Side-chain substitutions in a minibinder to a putative pre-16S rRNA nuclease

The target was a putative pre-16S rRNA nuclease from Synergistales, or possibly one domain of it.

Target sequence: MTEGRVLALDLGTVRVGVALSDPTRRFAQPLDVLPAQENWIQRVRELVVTHQVTLVLVGLPTRTDGTAGPEVERVRGWTEELRQGIPQVPIQFYDERFTTRIAQQALLAGDVSRKGRKQRVDKVAAAVLLQGFLDGGCTGGRSS

Starting binder sequence: QSQRERDREEKRRFKERYLQRLIKFALEAEDEEELDEKLREFVRQAHEQYARLEEEIRRRRAQ

In silico complex, binder last:
């Protein structure tokens, strides 16, 4: 039930931040940053096989007021393309509004970083997002 | 009962410190190679330390 690694993706127009959990789904670690303009779906497919990933998590950048702007629709569209490339692995969204306060502060701080730090922030941001999912019991962060 | 709640809190604080340190490394590293080097060792040590914490909690409950 809780076995198997989770691969988390922070999808962007320039970069895809990647994080990976351990097999027991207790710790998230930053793994990589993929160029969005290359065949990042093929790279994800390779990571799924290499690490025996059993769940892919995709962050949804819902705004803090609950509205979904065009960035959410882009993420949904990219995720549909990804689903076609990895049909054997379920994909689950995680609403970024439901991250911990510490994770939210990190994401905002990363936003103020200039060039040169954004790539490093992207994969750590993916790890922070994934860790929130794991600590919430792998439920997608919904409170209901 | 009360000890079980303290044990859960201890685990939670460990994970909170882990996240804070991940974020600190990302903000302070000068490049990706420095970040990867620091994260590799930090993540390895965090797994070991958490395993020891869980073993300690298990031993307390066996008393």
């Amino acid at each position: 039930m809780t076995e198997g690694r989770v691969l988390a993706l922070d999808l962007g127009t320039v970069r895809v931040g990647v994080a990976l959990s351990d097999p027991t789904r207790r710790f998230a670690q930053p793994l990589d940053v993929l160029p969005a303009q290359e065949n990042w779906i093929q790279r994800v497919r390779e990571l799924v096989v290499t690490h025996q990933v059993t769940l892919v998590l995709v962050g949804l950048p819902t705004r803090t007021d609950g509205t979904a702007g065009p960035e959410v629709e882009r993420v949904r569209g990219w995720t549909e393309e990804l689903r076609q490339g990895i049909p054997q692995v379920p994909i689950q969204f995680y609403d970024e509004r439901f991250t911990t306060r510490i994770a939210q502060q990190a994401l905002l701080a990363g936003d103020v970083s200039r060039k040169g730090r954004k790539q490093r922030v992207d994969k750590v941001a993916a790890a922070v997002l994934l860790q929130g999912f794991l600590d919430g019991g792998c439920t997608g962060g919904r409170s209901s | 009962q009360s000890q079980r709640e303290r044990d859960r809190e201890e685990k939670r604080r460990f994970k909170e410190r882990y996240l804070q340190r991940l974020i600190k490394f990302a903000l302070e590293a000068e490049d990706e190679e420095e970040l990867d080097e620091k994260l590799r060792e930090f993540v390895r040590q965090a797994h070991e330390q958490y395993a020891r914490l869980e073993e300690e909690i298990r031993r307390r409950r066996a008393q």

All structures and effects described here came from computation, not from experiment.

(1) The first mutant changed Phe25 to Leu in helix 1 of the starting binder, which served as the initial reference. Phe25 had no lasting contact with the target. The variant was predicted to associate about as readily as the reference, which was retained. Leucine made no lasting contact either, suggesting that this side chain mattered little to recognition.

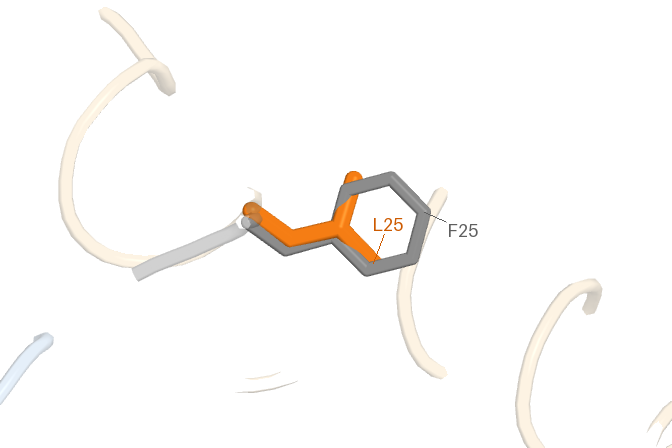
Phe25 to Leu, with the old side chain gray and the new one orange; target residues, blue in other close-ups, are too distant to appear. Here and below, any dashes link polar atoms that lie close in one sampled model; the text follows the consensus of the predictions, so the two can differ.

(2) Glu32 to Asn replaced a helix 2 residue that lay against target Arg120. The computed effect was probably neutral, and the reference stood. Asn32 made no stable contact, and the salt bridge from binder Asp36 to target Lys123 disappeared. Target Arg120 exchanged its hydrogen bond with binder Ala29 for links to binder Asp31 and the backbones of Phe25 and Glu28, which may have compensated.

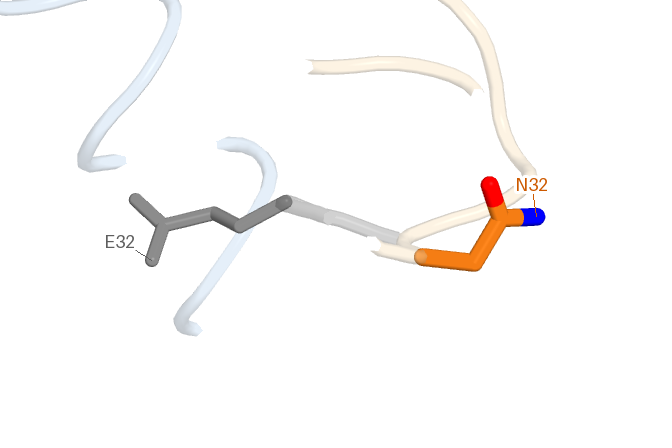
Glu32 to Asn, with the old binder superimposed on the new pose and no target residue near enough to show.

(3) Leu27 to Met was combined with Glu30 to Gln. Binder Leu27 had grazed target Ala109 and Arg117, while Glu30, in the loop between the binder's helices, had grazed target Arg120. The mutant was predicted to bind about as well as the reference and was not kept. Met27 rested against Arg117 and formed a backbone hydrogen bond to it, without evident benefit; Gln30 remained peripheral.

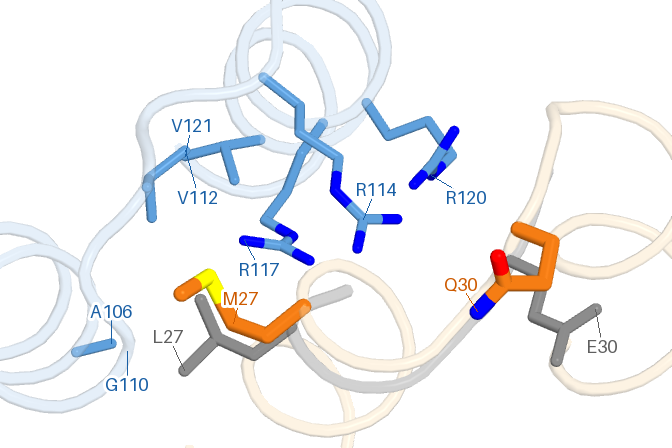
Leu27 to Met and Glu30 to Gln, with target residues including Arg117 and Arg120.

(4) Val43 to Met and Ala46 to Val were made together in helix 2, where Val43 had lain against target Gln29 and Ala46 had scarcely reached target Phe27. The upshot was better predicted binding, and this mutant became the reference. Met43 stayed on Gln29, and Val46 now packed against Phe27. Binder Tyr18, Ile23 and His47 gained contacts with target Gln131, Ala103 and Asp22, respectively, although binder Asp36 lost its salt bridge. The larger nonpolar side chains probably filled the interface more fully, but neither was tested alone.

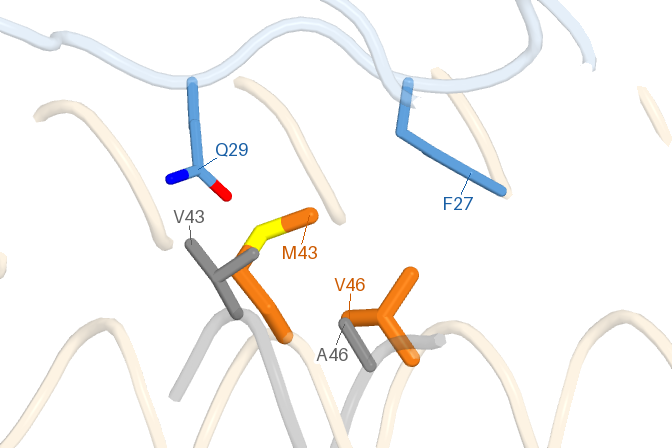
Val43 to Met and Ala46 to Val beside target Phe27 and Gln29.

(5) Leu35 to Phe altered a helix 2 residue that had leaned on target Arg120. This variant was expected to associate more readily than the reference, and replaced it. The ring reached target Pro30 and Lys123 as well as Arg120, and elsewhere binder Lys15 gained a hydrogen bond to the backbone of target Arg26. A broad aromatic face plausibly suited the nonpolar surface formed by proline and the hydrocarbon stems of the two basic residues.

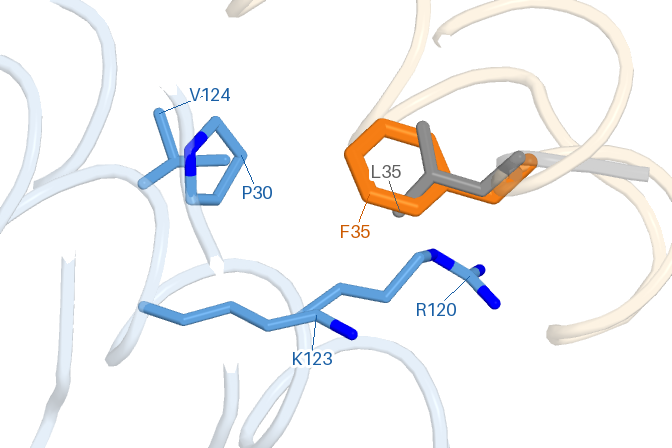
Leu35 to Phe among target Pro30, Arg120, Lys123 and Val124.

(6) This mutant carried Leu27 to Val, Glu32 to Gln and Glu54 to Asp. In the reference, Leu27 made a backbone hydrogen bond to target Arg117, Glu32 formed salt bridges with target Arg120 and Lys123, and Glu54 both packed and paired with target Arg26. The prediction was a large impairment, and the reference stood. Val27 lost the hydrogen bond, Gln32 lost both salt bridges, and Asp54 kept its charge pairing but not its packing. Shorter reach, lost charge and valine's weaker preference for helices could each have contributed.

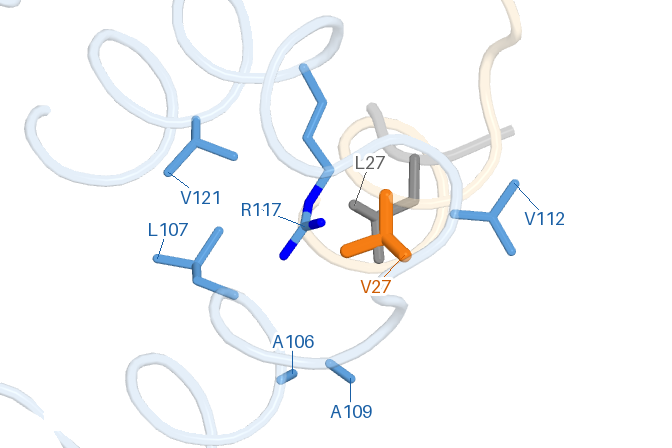
Leu27 to Val, with target residues including Ala106, Arg117 and Val121.

(7) Lys15 to Glu reversed a charge in helix 1. The lysine had formed a salt bridge with target Asp135, hydrogen-bonded to the backbone of target Arg26 and lain against target Phe27. The mutant was predicted to bind far worse than the reference and was dropped. Of those contacts, Glu15 kept only Phe27. A carboxylate cannot donate a hydrogen bond to a backbone carbonyl, and here it was probably also repelled by Asp135.

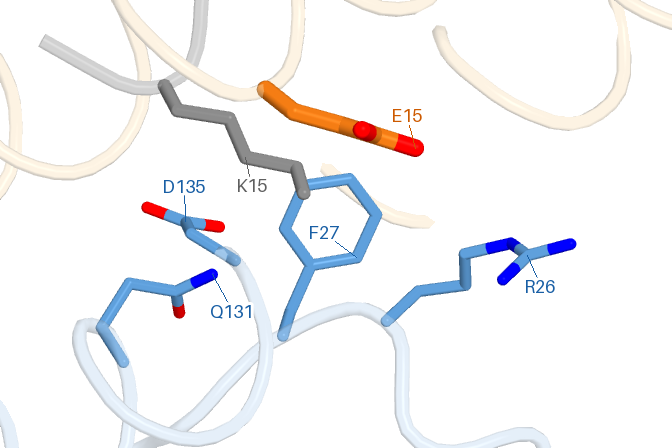
Lys15 to Glu beside target Arg26, Phe27, Gln131 and Asp135.

(8) Phe14 to Leu, Glu32 to Asp and Asp36 to Glu came together. Phe14 had touched target Phe27, Glu32 had paired with target Arg120 and Lys123, and Asp36 had only brushed Lys123. On balance, predicted binding was worse, and the reference was unchanged. Leu14 still met Phe27 and Glu36 gained a salt bridge to Lys123, but Asp32 kept only its bridge to Arg120. Binder Lys15 also lost its hydrogen bond, and binder Phe35 left target Pro30. The losses apparently outweighed the gain, though no single substitution could be blamed.

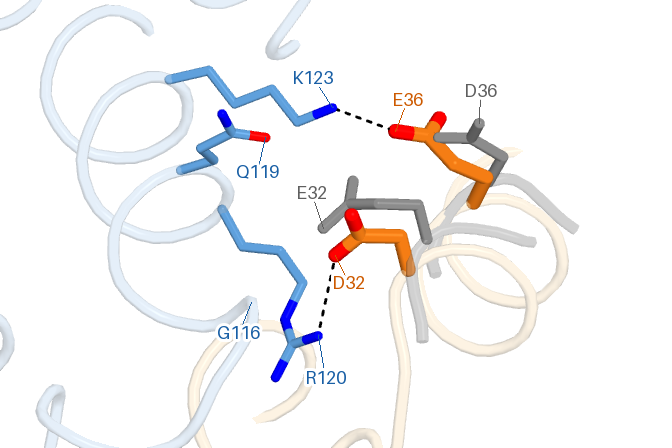
Glu32 to Asp and Asp36 to Glu near target Gly116, Gln119, Arg120 and Lys123.

(9) Phe25 to Leu and Asp36 to Glu were next combined with Asp31 to Ser, in the binder's loop. Phe25 had no stable partner, while Asp31 and Asp36 had grazed target Arg120 and Lys123, respectively. The variant was predicted to associate more readily than the reference and took its place. Ser31 made a backbone hydrogen bond to Arg120, Glu36 formed a salt bridge with Lys123, and Leu25 remained unengaged. Glutamate's extra methylene probably brought its charge within reach of the lysine. Either new polar link may have helped, but their contributions were not separated.

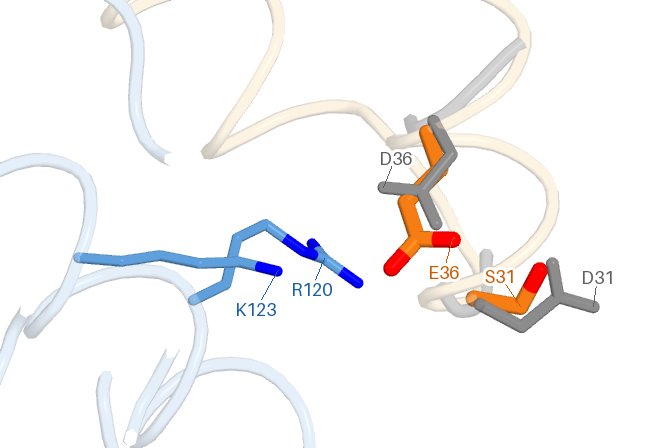
Asp36 to Glu and Asp31 to Ser beside target Arg120 and Lys123.

(10) Gln20 to Met, Ile23 to Val and Glu30 to Asp followed. Ile23 had sat against target Ala103, Ala106 and Leu107, whereas Gln20 and Glu30 had only skimmed target Ile102 and Arg120, respectively. The modelled result was probably no change, and none was retained. Met20 packed against Ile102 and Ala103, Val23 kept isoleucine's partners, and Asp30 stayed marginal. The contacts did not explain why the added packing brought no advantage.

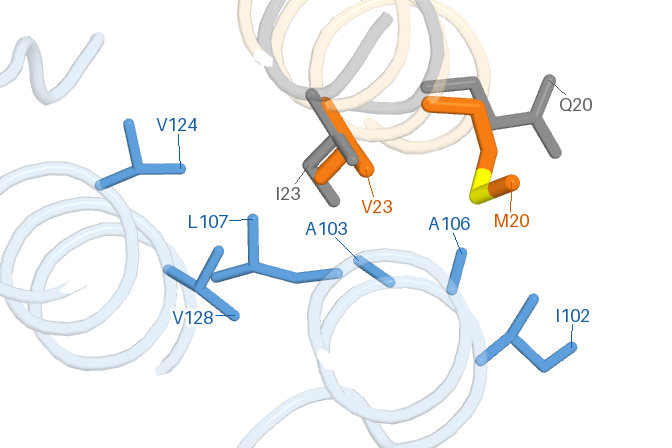
Ile23 to Val and Gln20 to Met, with target residues including Ile102, Ala103, Ala106 and Leu107.

(11) Ile23 to Val was then made alone, trimming the helix 1 side chain that met target Ala103, Ala106 and Leu107. The mutant was expected to bind about as well as the reference, which stood. Valine reached the same residues, so this nonpolar patch seemed to tolerate the loss of one carbon.

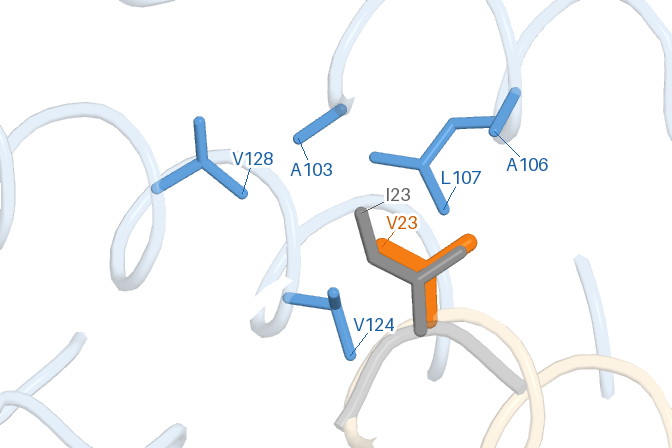
Ile23 to Val among target Ala103, Ala106, Leu107, Val124 and Val128.

(12) This mutant joined Glu16 to Arg, Leu19 to Ile and Glu32 to Gly. Glu16 had no persistent contact, Leu19 lay on target Val128 and Gln131, and Glu32 paired with target Arg120 and Lys123. Taken together, the substitutions left predicted binding about the same and were not kept. Arg16 found no partner and Ile19 preserved the packing, but Gly32 gave up both salt bridges. Those bridges appeared dispensable here, perhaps because binder Ser31 and Glu36 now engaged the same target residues.

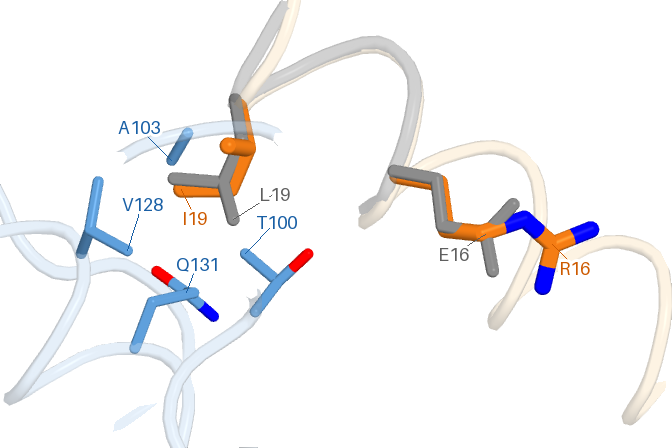
Leu19 to Ile and Glu16 to Arg, with target Thr100, Ala103, Val128 and Gln131.

(13) Glu30 to Asp, on its own, shortened the binder loop residue that skimmed target Arg120. The variant was computed to associate about as readily as the reference, which remained. Asp30 only brushed target Arg114 and Arg120, apparently too lightly for its charge to count.

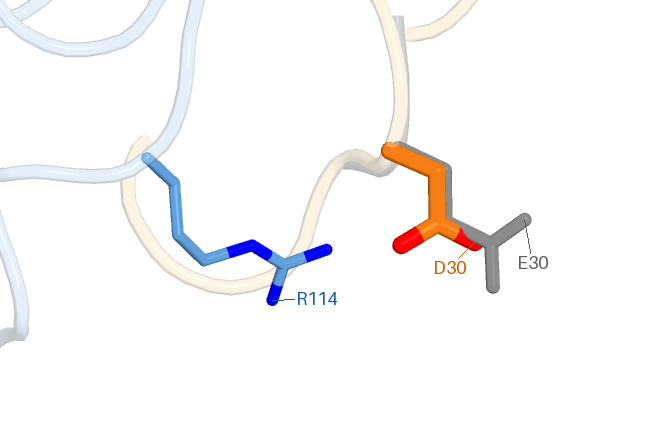
Glu30 to Asp near target Arg114.

(14) Glu30 to Gly removed that same side chain from the vicinity of target Arg120. The predicted effect was probably negligible, and the reference was kept. Gly30 still grazed Arg120. As with glutamine and aspartate, the result suggested that the target asked little of this position.

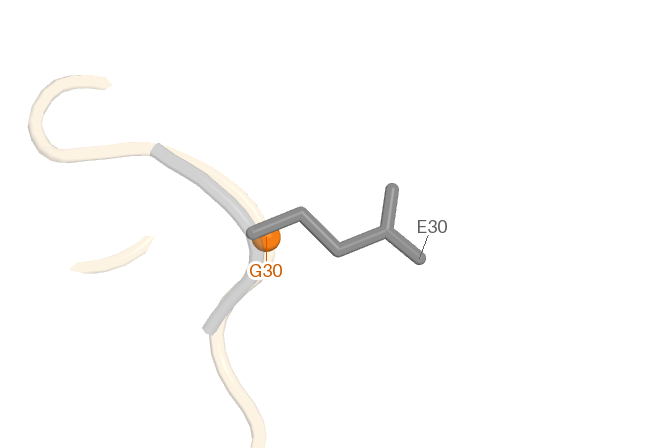
Glu30 to Gly, with no target residue close enough to appear.

(15) Leu27 to Phe enlarged a residue near the end of helix 1 that touched target Gly110 and made a backbone hydrogen bond to target Arg117. The mutant was predicted to bind about as well as the reference and was not carried forward. The new phenylalanine kept both interactions and also reached target Asp111 and Val121. As with methionine, extra bulk seemed to be accommodated without reward.

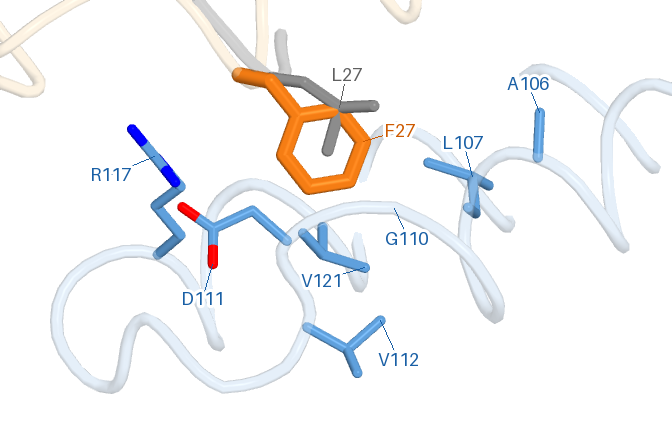
Leu27 to Phe, with target residues including Gly110, Asp111, Arg117 and Val121.

(16) Lys15 to Phe placed a ring where lysine had engaged target Asp135, Phe27 and the backbone of Arg26. The outcome was weaker predicted binding, and the reference stood. Phe15 lay against all of these and target Gln131, but made neither the salt bridge nor the hydrogen bond. Packing apparently could not replace the ammonium group. The penalty was milder than with glutamate, consistent with a neutral ring escaping charge repulsion.

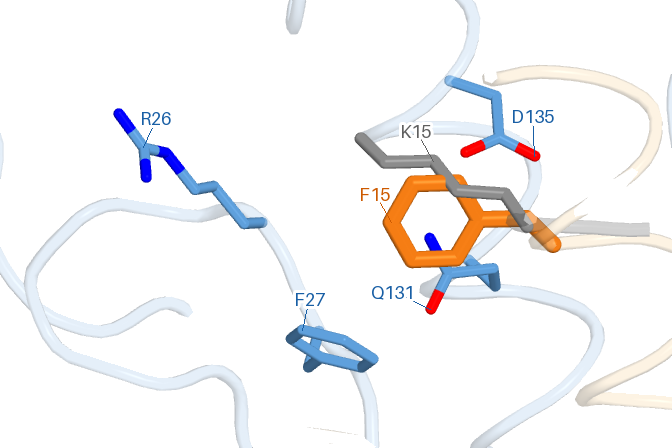
Lys15 to Phe beside target Arg26, Phe27, Gln131 and Asp135.

(17) Leu19 to Ile was paired with Lys24 to Arg in helix 1. Leu19 had rested on target Val128 and Gln131, and Lys24 had no lasting partner. The variant was expected to associate about as readily as the reference, which was retained. Ile19 met the same residues and Arg24 stayed free, so these conservative exchanges probably left the interface much as it was.

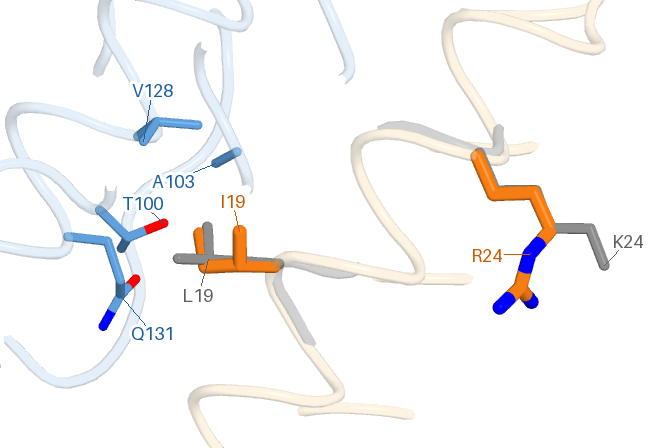
Leu19 to Ile and Lys24 to Arg, with target Thr100, Ala103, Val128 and Gln131.

The best design overall was mutant 9, which carried Phe25 to Leu, Asp31 to Ser, Leu35 to Phe, Asp36 to Glu, Val43 to Met and Ala46 to Val. It was predicted to bind far better than the starting design, and its interface was modelled with confidence.

Final binder sequence: QSQRERDREEKRRFKERYLQRLIKLALEAESEEEFEEKLREFMRQVHEQYARLEEEIRRRRAQ

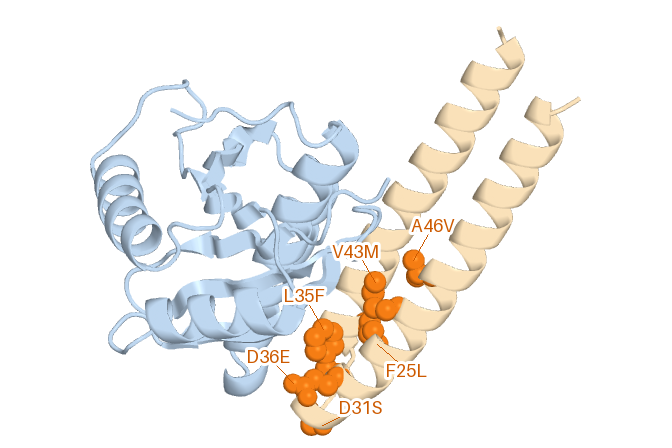
The final complex, with the target pale blue, the binder pale orange and side chains that differ from the start as orange spheres.

The predictions favored a binder with broad nonpolar packing supported by well-placed charges. Binder Phe14, Tyr18, Val46, His47 and Tyr50 gathered around target Phe27, while aliphatic residues at binder positions 19, 22 and 23 covered target Pro30 and the helical surface bearing Ala103, Leu107, Val124 and Val128. An aromatic ring was preferred at binder position 35, as were Met43 and Val46 taken as a pair. Added bulk at positions 20 and 27 brought no evident gain.

The clearest polar preference was for lysine at binder position 15, a positively charged hydrogen-bond donor reaching target Asp135 and the backbone of Arg26. The favored design also offered glutamates at positions 32, 36 and 54 to target Arg120, Lys123 and Arg26, although Glu32 appeared replaceable. Its backbone in and near the loop hydrogen-bonded to target Arg117 and Arg120. Binder positions 16, 24, 25 and 30 tolerated the changes tried. The predictions argued against an acidic or aromatic residue at position 15, and against the combinations of Val27, Gln32 and Asp54 or of Leu14, Asp32 and Glu36, both of which shortened side chains already in contact with the target.